# A nanobody against a Bacteroidota acyl carrier protein

The target is an acyl carrier protein from Bacteroidota, or possibly one domain of it: MERDELLEMAREEIFDKMHEFNYINNIEVIDDVREDSNLSSDLAMDIFDLLEVLMGIEEKMDIRIPDDVFGDKSVDELTVGIFVDMLYDWFKSK

The starting binder is a nanobody, numbered sequentially rather than by an antibody scheme: QVQLVETGGGLVQAGGSLRLSCAASGRTDDIRVTAWFRQAPGTEREFVALIIWLDGPEYADSVKGRFVISRDNDKNMAYLQMNSLKSEDTAIYYCGAADYVSSSEVDYVGAYEYWGQGTQVTVSS

The site is a helical stretch of the target with exposed hydrophobic side chains, notably Ile47, Phe48, Leu51, Leu54 and Met55. Around them lie the acidic Asp46, Asp49, Glu52 and Glu58, and a loop carrying Arg64 and Asp67. Every structure and outcome here is a computed estimate, and nothing has been measured.

Each design makes one or more swaps in the binder and is compared with the incumbent, the best design so far.

## The central helix and its charged rim

The first design puts leucine in place of Trp53, glycine in place of Leu54 and asparagine in place of Asp55, all in CDR2. It is predicted to bind neither more strongly nor more weakly than the start, which remains the incumbent. Trp53 lay across the target's Leu51, Leu54, Asp67, Val69 and Phe70, whereas leucine reaches only Asp67. Gly54 gives up the packing on the target's Ile47, Leu50 and Phe70, and Asn55 leaves Ile47 to graze the loop at Gly71 to Lys73. The contacts don't explain why losing so much packing costs so little.

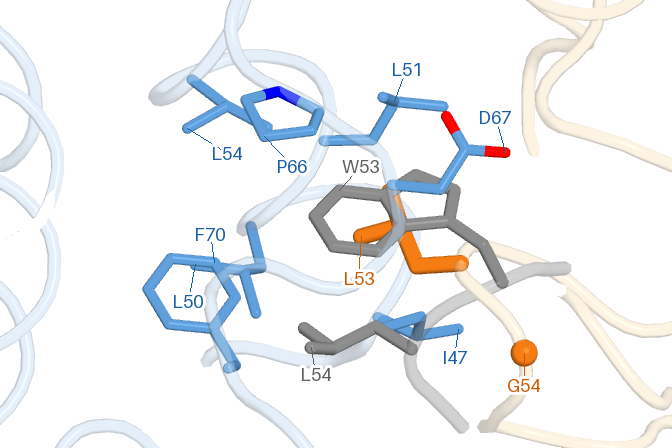
Leucine for Trp53 and glycine for Leu54 near the target's Ile47, Leu51, Asp67 and Phe70, with old side chains gray, new ones orange and target residues blue. Here and below, any dashes link polar atoms that lie close in one sampled model; a bond that most other predictions lack is treated as absent in the text.

Next comes lysine in place of Arg32, in CDR1. Its predicted binding is judged far worse, and the model no longer places the binder reliably. Arg32 rests against the target's Leu51 and Arg64, despite the latter's like charge, and forms a salt bridge with the target's Glu58. Lysine keeps the charge, so I infer that arginine's reach and flat, hydrogen-bonding guanidinium group matter too.

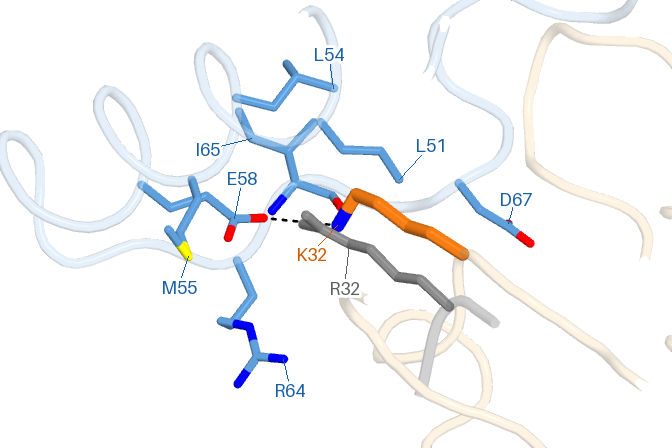
Lysine for Arg32, beside the target's Leu51, Glu58 and Arg64.

With glycine in place of Leu54, glutamine in place of Asp99 and histidine in place of Tyr100, the modelled interaction suffers badly. In the incumbent, Asp99 pairs with the target's Arg64, while Tyr100 covers Leu51 and Met55 and hydrogen-bonds to Glu52. No dependable pose emerges. Disturbing CDR2 and CDR3 together may be too much, but no single swap can be blamed.

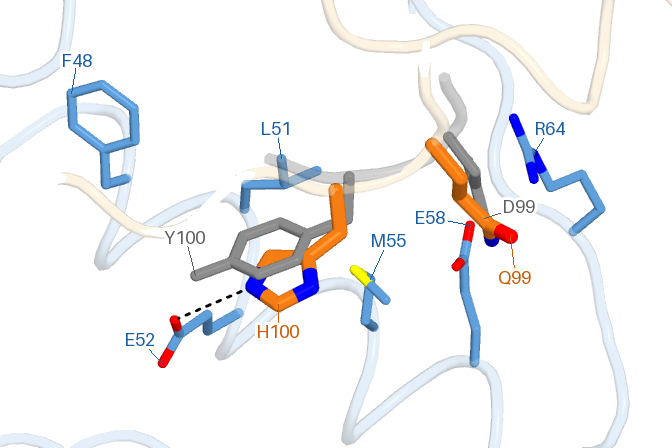
Histidine for Tyr100 and glutamine for Asp99, near the target's Leu51, Glu52, Met55 and Arg64.

Glutamate in place of Asp29, leucine in place of Arg32 and lysine in place of Trp53 leave predicted affinity severely compromised. The pose is uncertain, so the fate of Asp29's backbone hydrogen bond to the target's Arg64 is unknown. Leucine cannot make Arg32's salt bridge, and lysine brings charge to Trp53's largely hydrophobic seat. Either could be responsible.

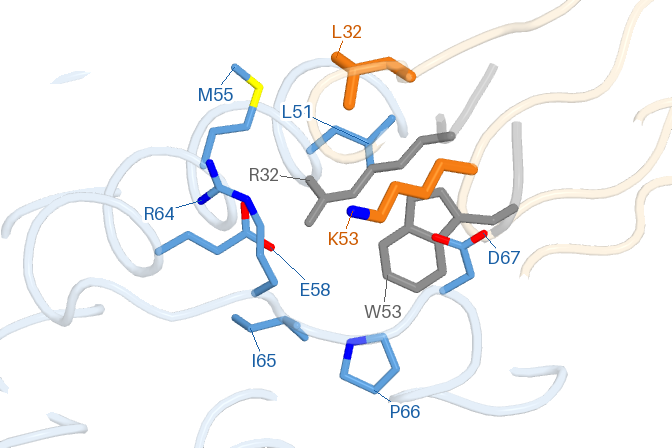
Lysine for Trp53 and leucine for Arg32, near the target's Leu51, Glu58, Arg64 and Asp67.

Another design carries glutamine in place of Arg32, asparagine in place of Tyr100 and tryptophan in place of Val101. It is expected to be by far the weaker binder and finds no settled position. Val101 only brushed the target's Phe48, so I look first to the missing arginine charge and tyrosine ring, though the swaps cannot be separated.

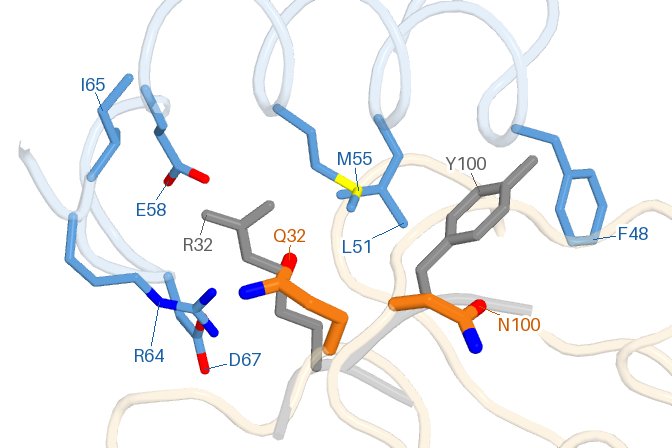
Glutamine for Arg32 and asparagine for Tyr100, laid onto the earlier pose near the target's Phe48, Leu51, Met55 and Glu58.

## CDR3 and the surface around the target's Phe48

With arginine in place of Ser103, computed binding is judged better, and this design becomes the incumbent. Serine simply sat against the target's Phe48. Arginine keeps that contact and adds a salt bridge to Asp46. Its long stem and positive tip plausibly suit an aromatic ring with acidic neighbours.

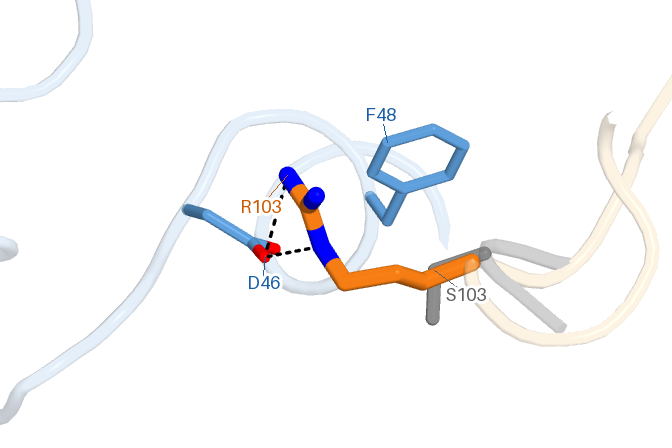
Arginine for Ser103, beside the target's Asp46 and Phe48.

When leucine goes in place of Trp53, histidine in place of Tyr100 and serine in place of Arg103, the predicted interaction suffers. Histidine reproduces tyrosine's packing and its hydrogen bond to the target's Glu52. Leu53 keeps the target's Leu51 and Asp67 but loses Ile47, Leu54 and the hydrogen bond that tryptophan makes to Asp67 in this incumbent. Serine forfeits the Asp46 salt bridge. These losses together probably account for the decline.

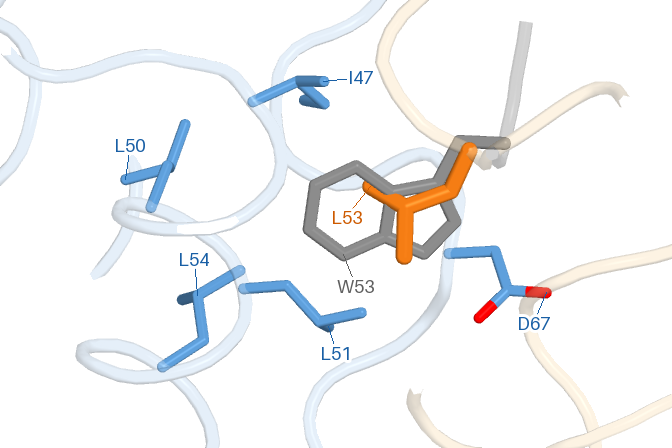
Leucine for Trp53, facing the target's Ile47, Leu51, Leu54 and Asp67.

Valine in place of the binder's Glu58, serine in place of Arg103 and tryptophan in place of Tyr112 leave expected affinity essentially unaltered, and the incumbent stays. The bridge to the target's Asp46 goes again, but valine packs against Phe48, which the glutamate hardly reached. Position 112 has no lasting contact either way. The new hydrophobic contact may offset the lost ion pair.

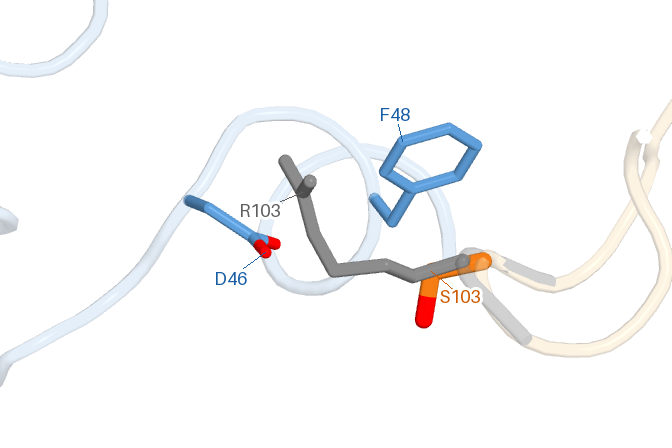
Serine for Arg103, beside the target's Asp46 and Phe48.

Glutamine in place of Asp55, tyrosine in place of Asp99 and valine in place of Arg103 give a much weaker predicted binder, with no trustworthy pose. Asp55 had been lying against the target's Ile47 and Ser74. The other swaps remove the charges that paired with Arg64 and Asp46, and tyrosine adds bulk. Which matters most is unresolved.

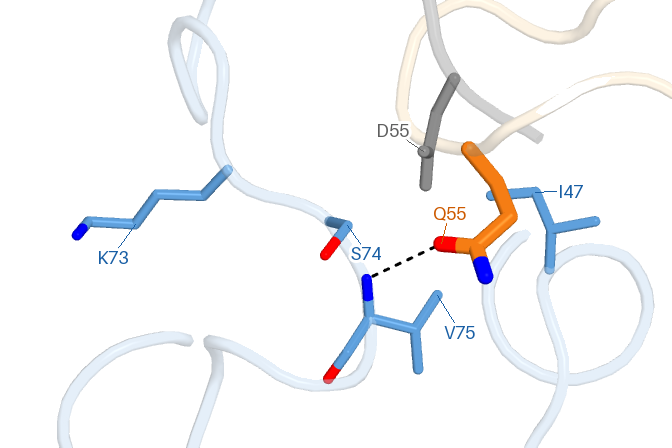
Glutamine for Asp55, near the target's Ile47, Lys73 and Ser74.

With phenylalanine in place of Arg32, asparagine in place of Asp99 and threonine in place of Arg103, modelled binding is judged far worse. None of these can form its predecessor's salt bridge, to the target's Glu58, Arg64 or Asp46 respectively, and the docking becomes uncertain. Given the lysine result, losing Arg32 might suffice.

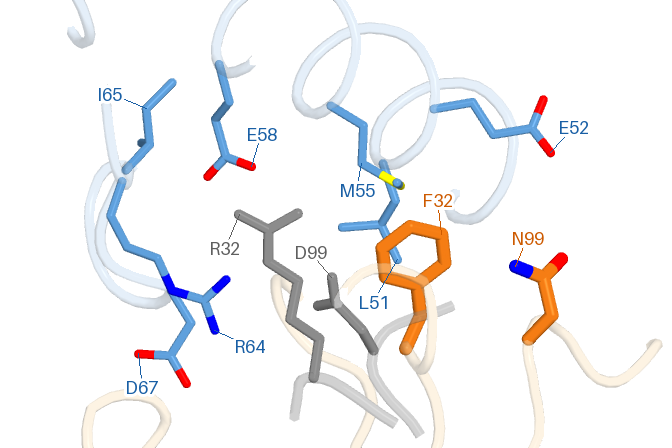
Phenylalanine for Arg32 and asparagine for Asp99, near the target's Leu51, Glu58 and Arg64.

Leucine in place of Trp53, arginine in place of Tyr100 and serine in place of Arg103 weaken the predicted interaction. Arg100 still covers the target's Leu51 and Met55 and meets Glu52 with a salt bridge, so it looks a reasonable substitute. I suspect the other changes more: Leu53 touches only the target's Ile47 and Asp67, and Ser103 leaves Asp46 unpaired.

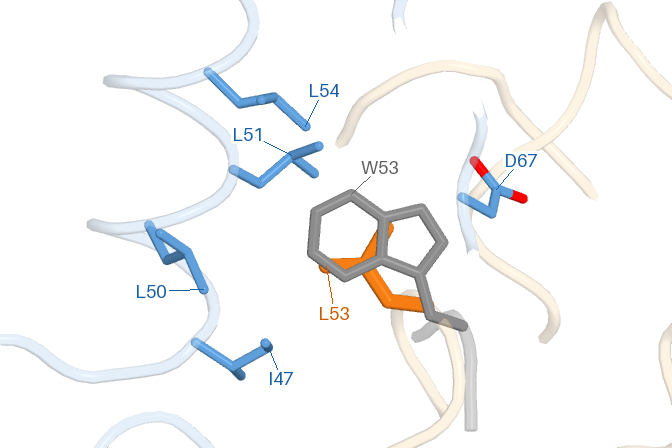
Leucine for Trp53, near the target's Ile47, Leu50, Leu51, Leu54 and Asp67.

For alanine in place of the binder's Leu50, arginine in place of Ile52 and alanine in place of Tyr100, computed affinity is heavily compromised and the binding mode is unclear. The leucine and isoleucine both leaned on the target's Phe48, the isoleucine on Ile47 as well. Trimming two side chains and charging a third probably leaves the helix's hydrophobic face poorly covered.

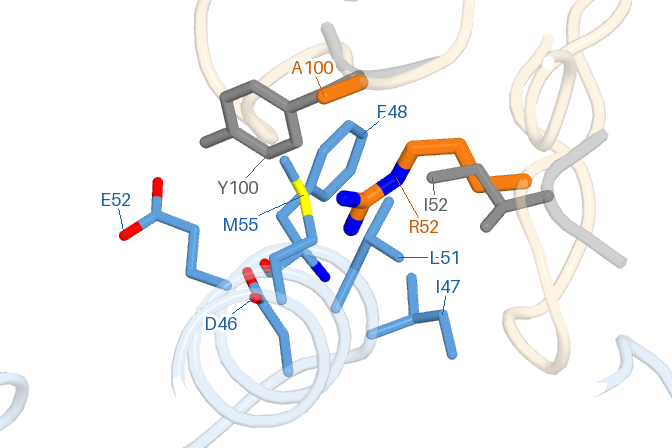
Alanine for Tyr100 and arginine for Ile52, laid onto the earlier pose near the target's Ile47, Phe48, Leu51 and Met55.

## The target's loop from Arg64 to Lys73

Glutamine in place of Asp99, this time alone, makes a binder predicted to be neither stronger nor weaker, so it is not kept. The salt bridge to the target's Arg64 gives way to glancing contacts with Leu51, Met55 and Glu58. Around the target's Asp67, the binder's Trp53 gains a backbone hydrogen bond while framework Arg71 loses its salt bridge. The pairing with Arg64 appears dispensable.

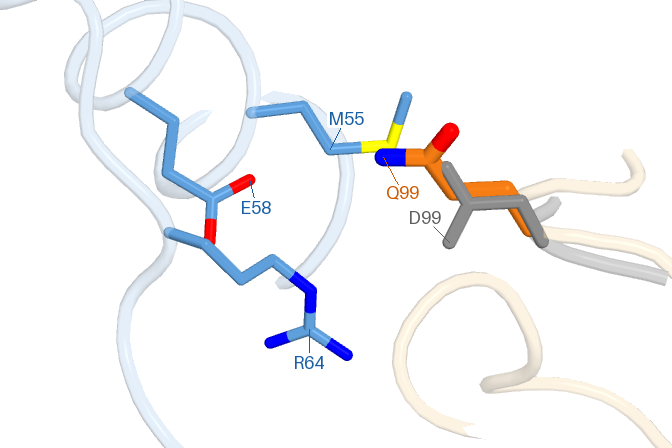
Glutamine for Asp99, near the target's Met55, Glu58 and Arg64.

With tyrosine in place of Asp30, arginine in place of Trp53 and valine in place of Ser102, predicted binding is judged worse. Tyr30 packs on the target's Arg64, which aspartate only grazed, and position 102 still scarcely meets Phe48. Arg53 forms a salt bridge with the target's Asp67 but abandons Ile47, Leu51 and Leu54. An ion pair seems poor compensation for that hydrophobic contact.

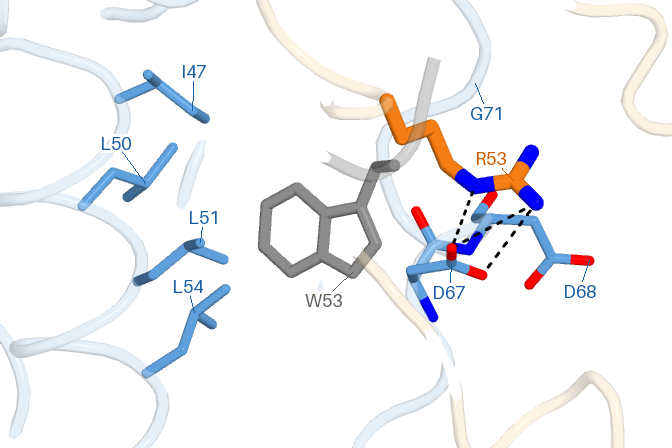
Arginine for Trp53, near the target's Ile47, Leu51, Leu54 and Asp67.

With leucine in place of Trp53, asparagine in place of Asp55 and glutamine in place of Asp99, the modelled interaction benefits, and the incumbent takes all these swaps. Leu53 retains packing on the target's Leu54 and Asp67. Asn55 leaves the target's Ile47 and Ser74 to hydrogen-bond with the backbone of Gly71 and Lys73, while Gln99 gives up Arg64 and just brushes the helix. The binder's Leu54 now meets the target's Asp68, and Arg71 packs on Asp67, although the binder's Asp74 comes close to the like-charged Asp68.

The smaller residue at 53 may let CDR2 settle against the loop, and shedding acidic groups should suit an acidic target. Still, Gln99 alone was neutral, as were Leu53 and Asn55 alongside Gly54, so the credit goes to the combination.

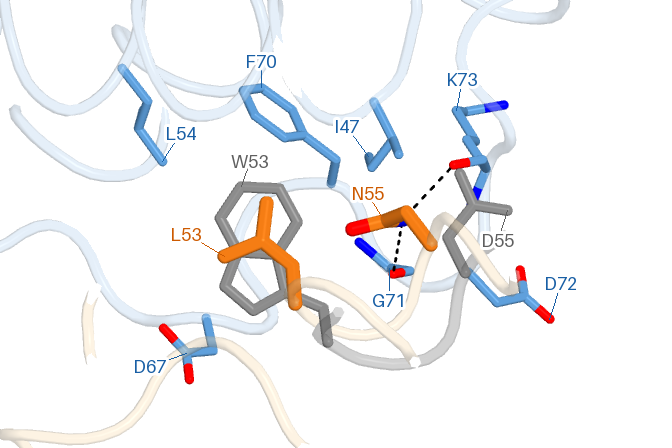
Leucine for Trp53 and asparagine for Asp55, near the target's Leu54, Asp67, Gly71 and Lys73.

Isoleucine in place of the binder's Leu50, alanine in place of its Leu54 and threonine in place of Pro57 improve predicted affinity, giving a new incumbent. Ile50 lets go of the target's Phe48, and position 57 makes no persistent contact before or after. Ala54 stays against the target's Asp68 and adds a main-chain hydrogen bond with Asp67.

Meanwhile, Leu53 gains the target's Leu50 and Leu51, Asn55 shifts its hydrogen bonding to the backbone of Asp72, and the binder's Asp74 clears Asp68. I read this as CDR2 reseating more snugly, though no swap is tested alone.

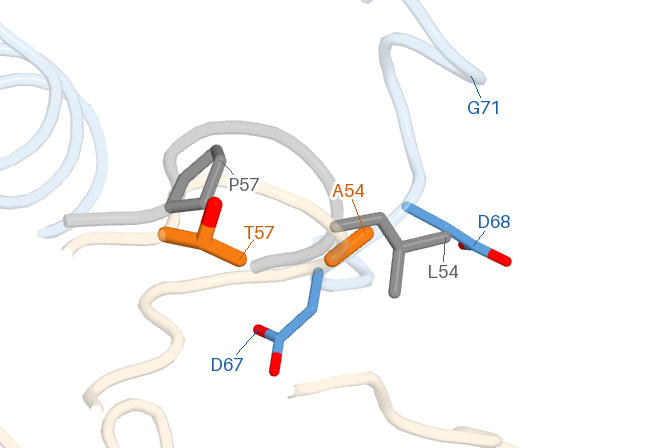
Alanine for Leu54 and threonine for Pro57, near the target's Asp67, Asp68 and Gly71.

Glutamate in place of Leu53 yields a far weaker binder in the prediction. Packing on the target's Leu50, Leu51 and Leu54 disappears, the new carboxylate sits near the like-charged Asp67, and the binder's Ala54 loses its main-chain hydrogen bond. This single swap is the clearest evidence that position 53 needs a nonpolar side chain.

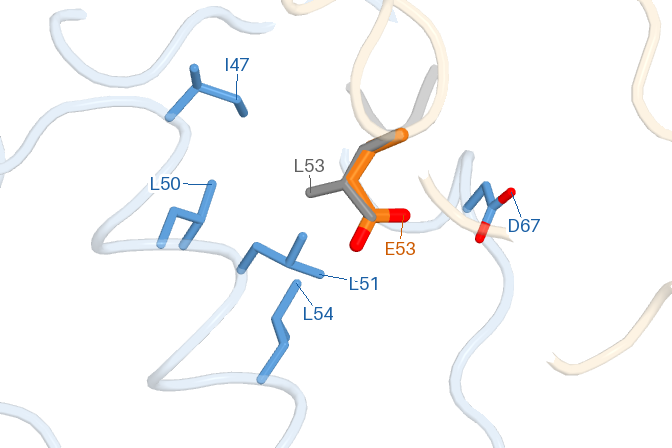
Glutamate for Leu53, near the target's Leu50, Leu51, Leu54 and Asp67.

With serine in place of Gly56, arginine in place of Tyr100 and serine in place of Arg103, computed binding is judged equivalent, and the incumbent stands. Ser56 firms up a faint contact with the target's Ile47. Arg100 keeps Met55 and bridges to Glu52 but leaves Leu51. Ser103 drops the salt bridges that Arg103 now makes to both Asp46 and Asp49. CDR2 also shifts, losing some helix packing and adjusting its hold on the loop. Gains and losses apparently cancel.

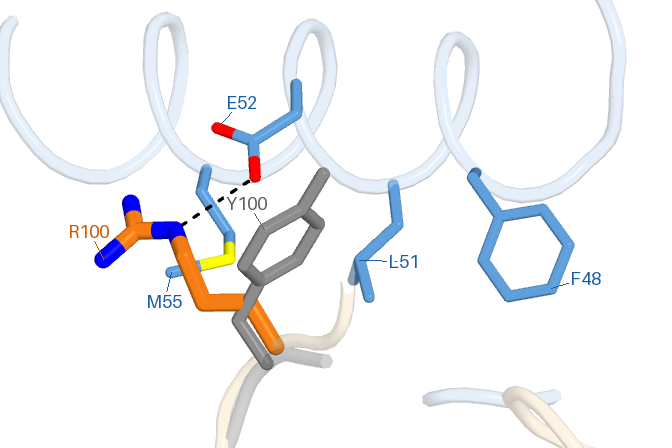
Arginine for Tyr100, near the target's Phe48, Leu51, Glu52 and Met55.

## The interface as a whole

The best design carries Ile50, Leu53, Ala54, Asn55, Thr57, Gln99 and Arg103, and is predicted to bind far better than the start, with a confidently modelled interface: QVQLVETGGGLVQAGGSLRLSCAASGRTDDIRVTAWFRQAPGTEREFVAIIILANGTEYADSVKGRFVISRDNDKNMAYLQMNSLKSEDTAIYYCGAAQYVSRSEVDYVGAYEYWGQGTQVTVSS

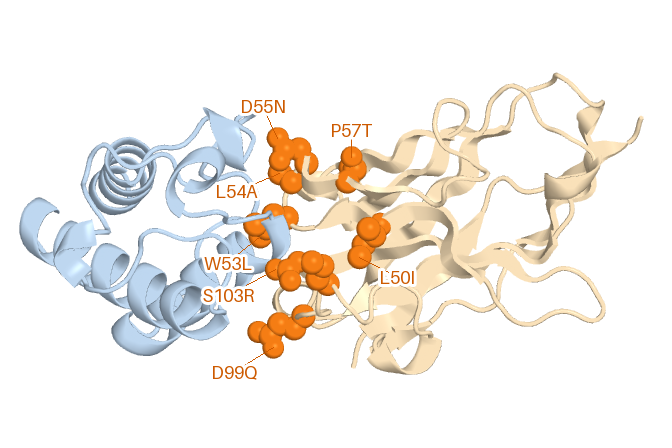
The final complex, with the target pale blue, the binder pale orange and side chains that differ from the start as orange spheres.

The predictions favor keeping arginine at binder position 32. In the final model it lies on the target's Leu51 and Arg64, bridges to Glu58 and Asp67, and hydrogen-bonds to the backbone of Ile65. Every design that replaces it fares far worse, even with lysine.

They also favor nonpolar cover for the helix. The binder's Ile52 and Val106 sit on the target's Phe48, and Leu53 on the target's leucine cluster, where tryptophan also serves. Position 100 seems to need a sizeable side chain that lies on the target's Met55 and offers a polar group to Glu52. Tyrosine does this, and histidine and arginine can make similar contacts.

At the rim, arginine at 103 suits the target's Asp46 and Asp49, although some combinations hold level without it. On the other side, Ala54 and Asn55 engage the target's loop backbone as part of a reshaped CDR2, with the binder's Arg71 pairing with Asp67 and its Asp29 hydrogen-bonding to Arg64. Position 99 needs no charge. What the predictions argue against is replacing Arg32, putting a charge at 53, especially a negative one, and stripping several hydrophobic contacts from the helix at once.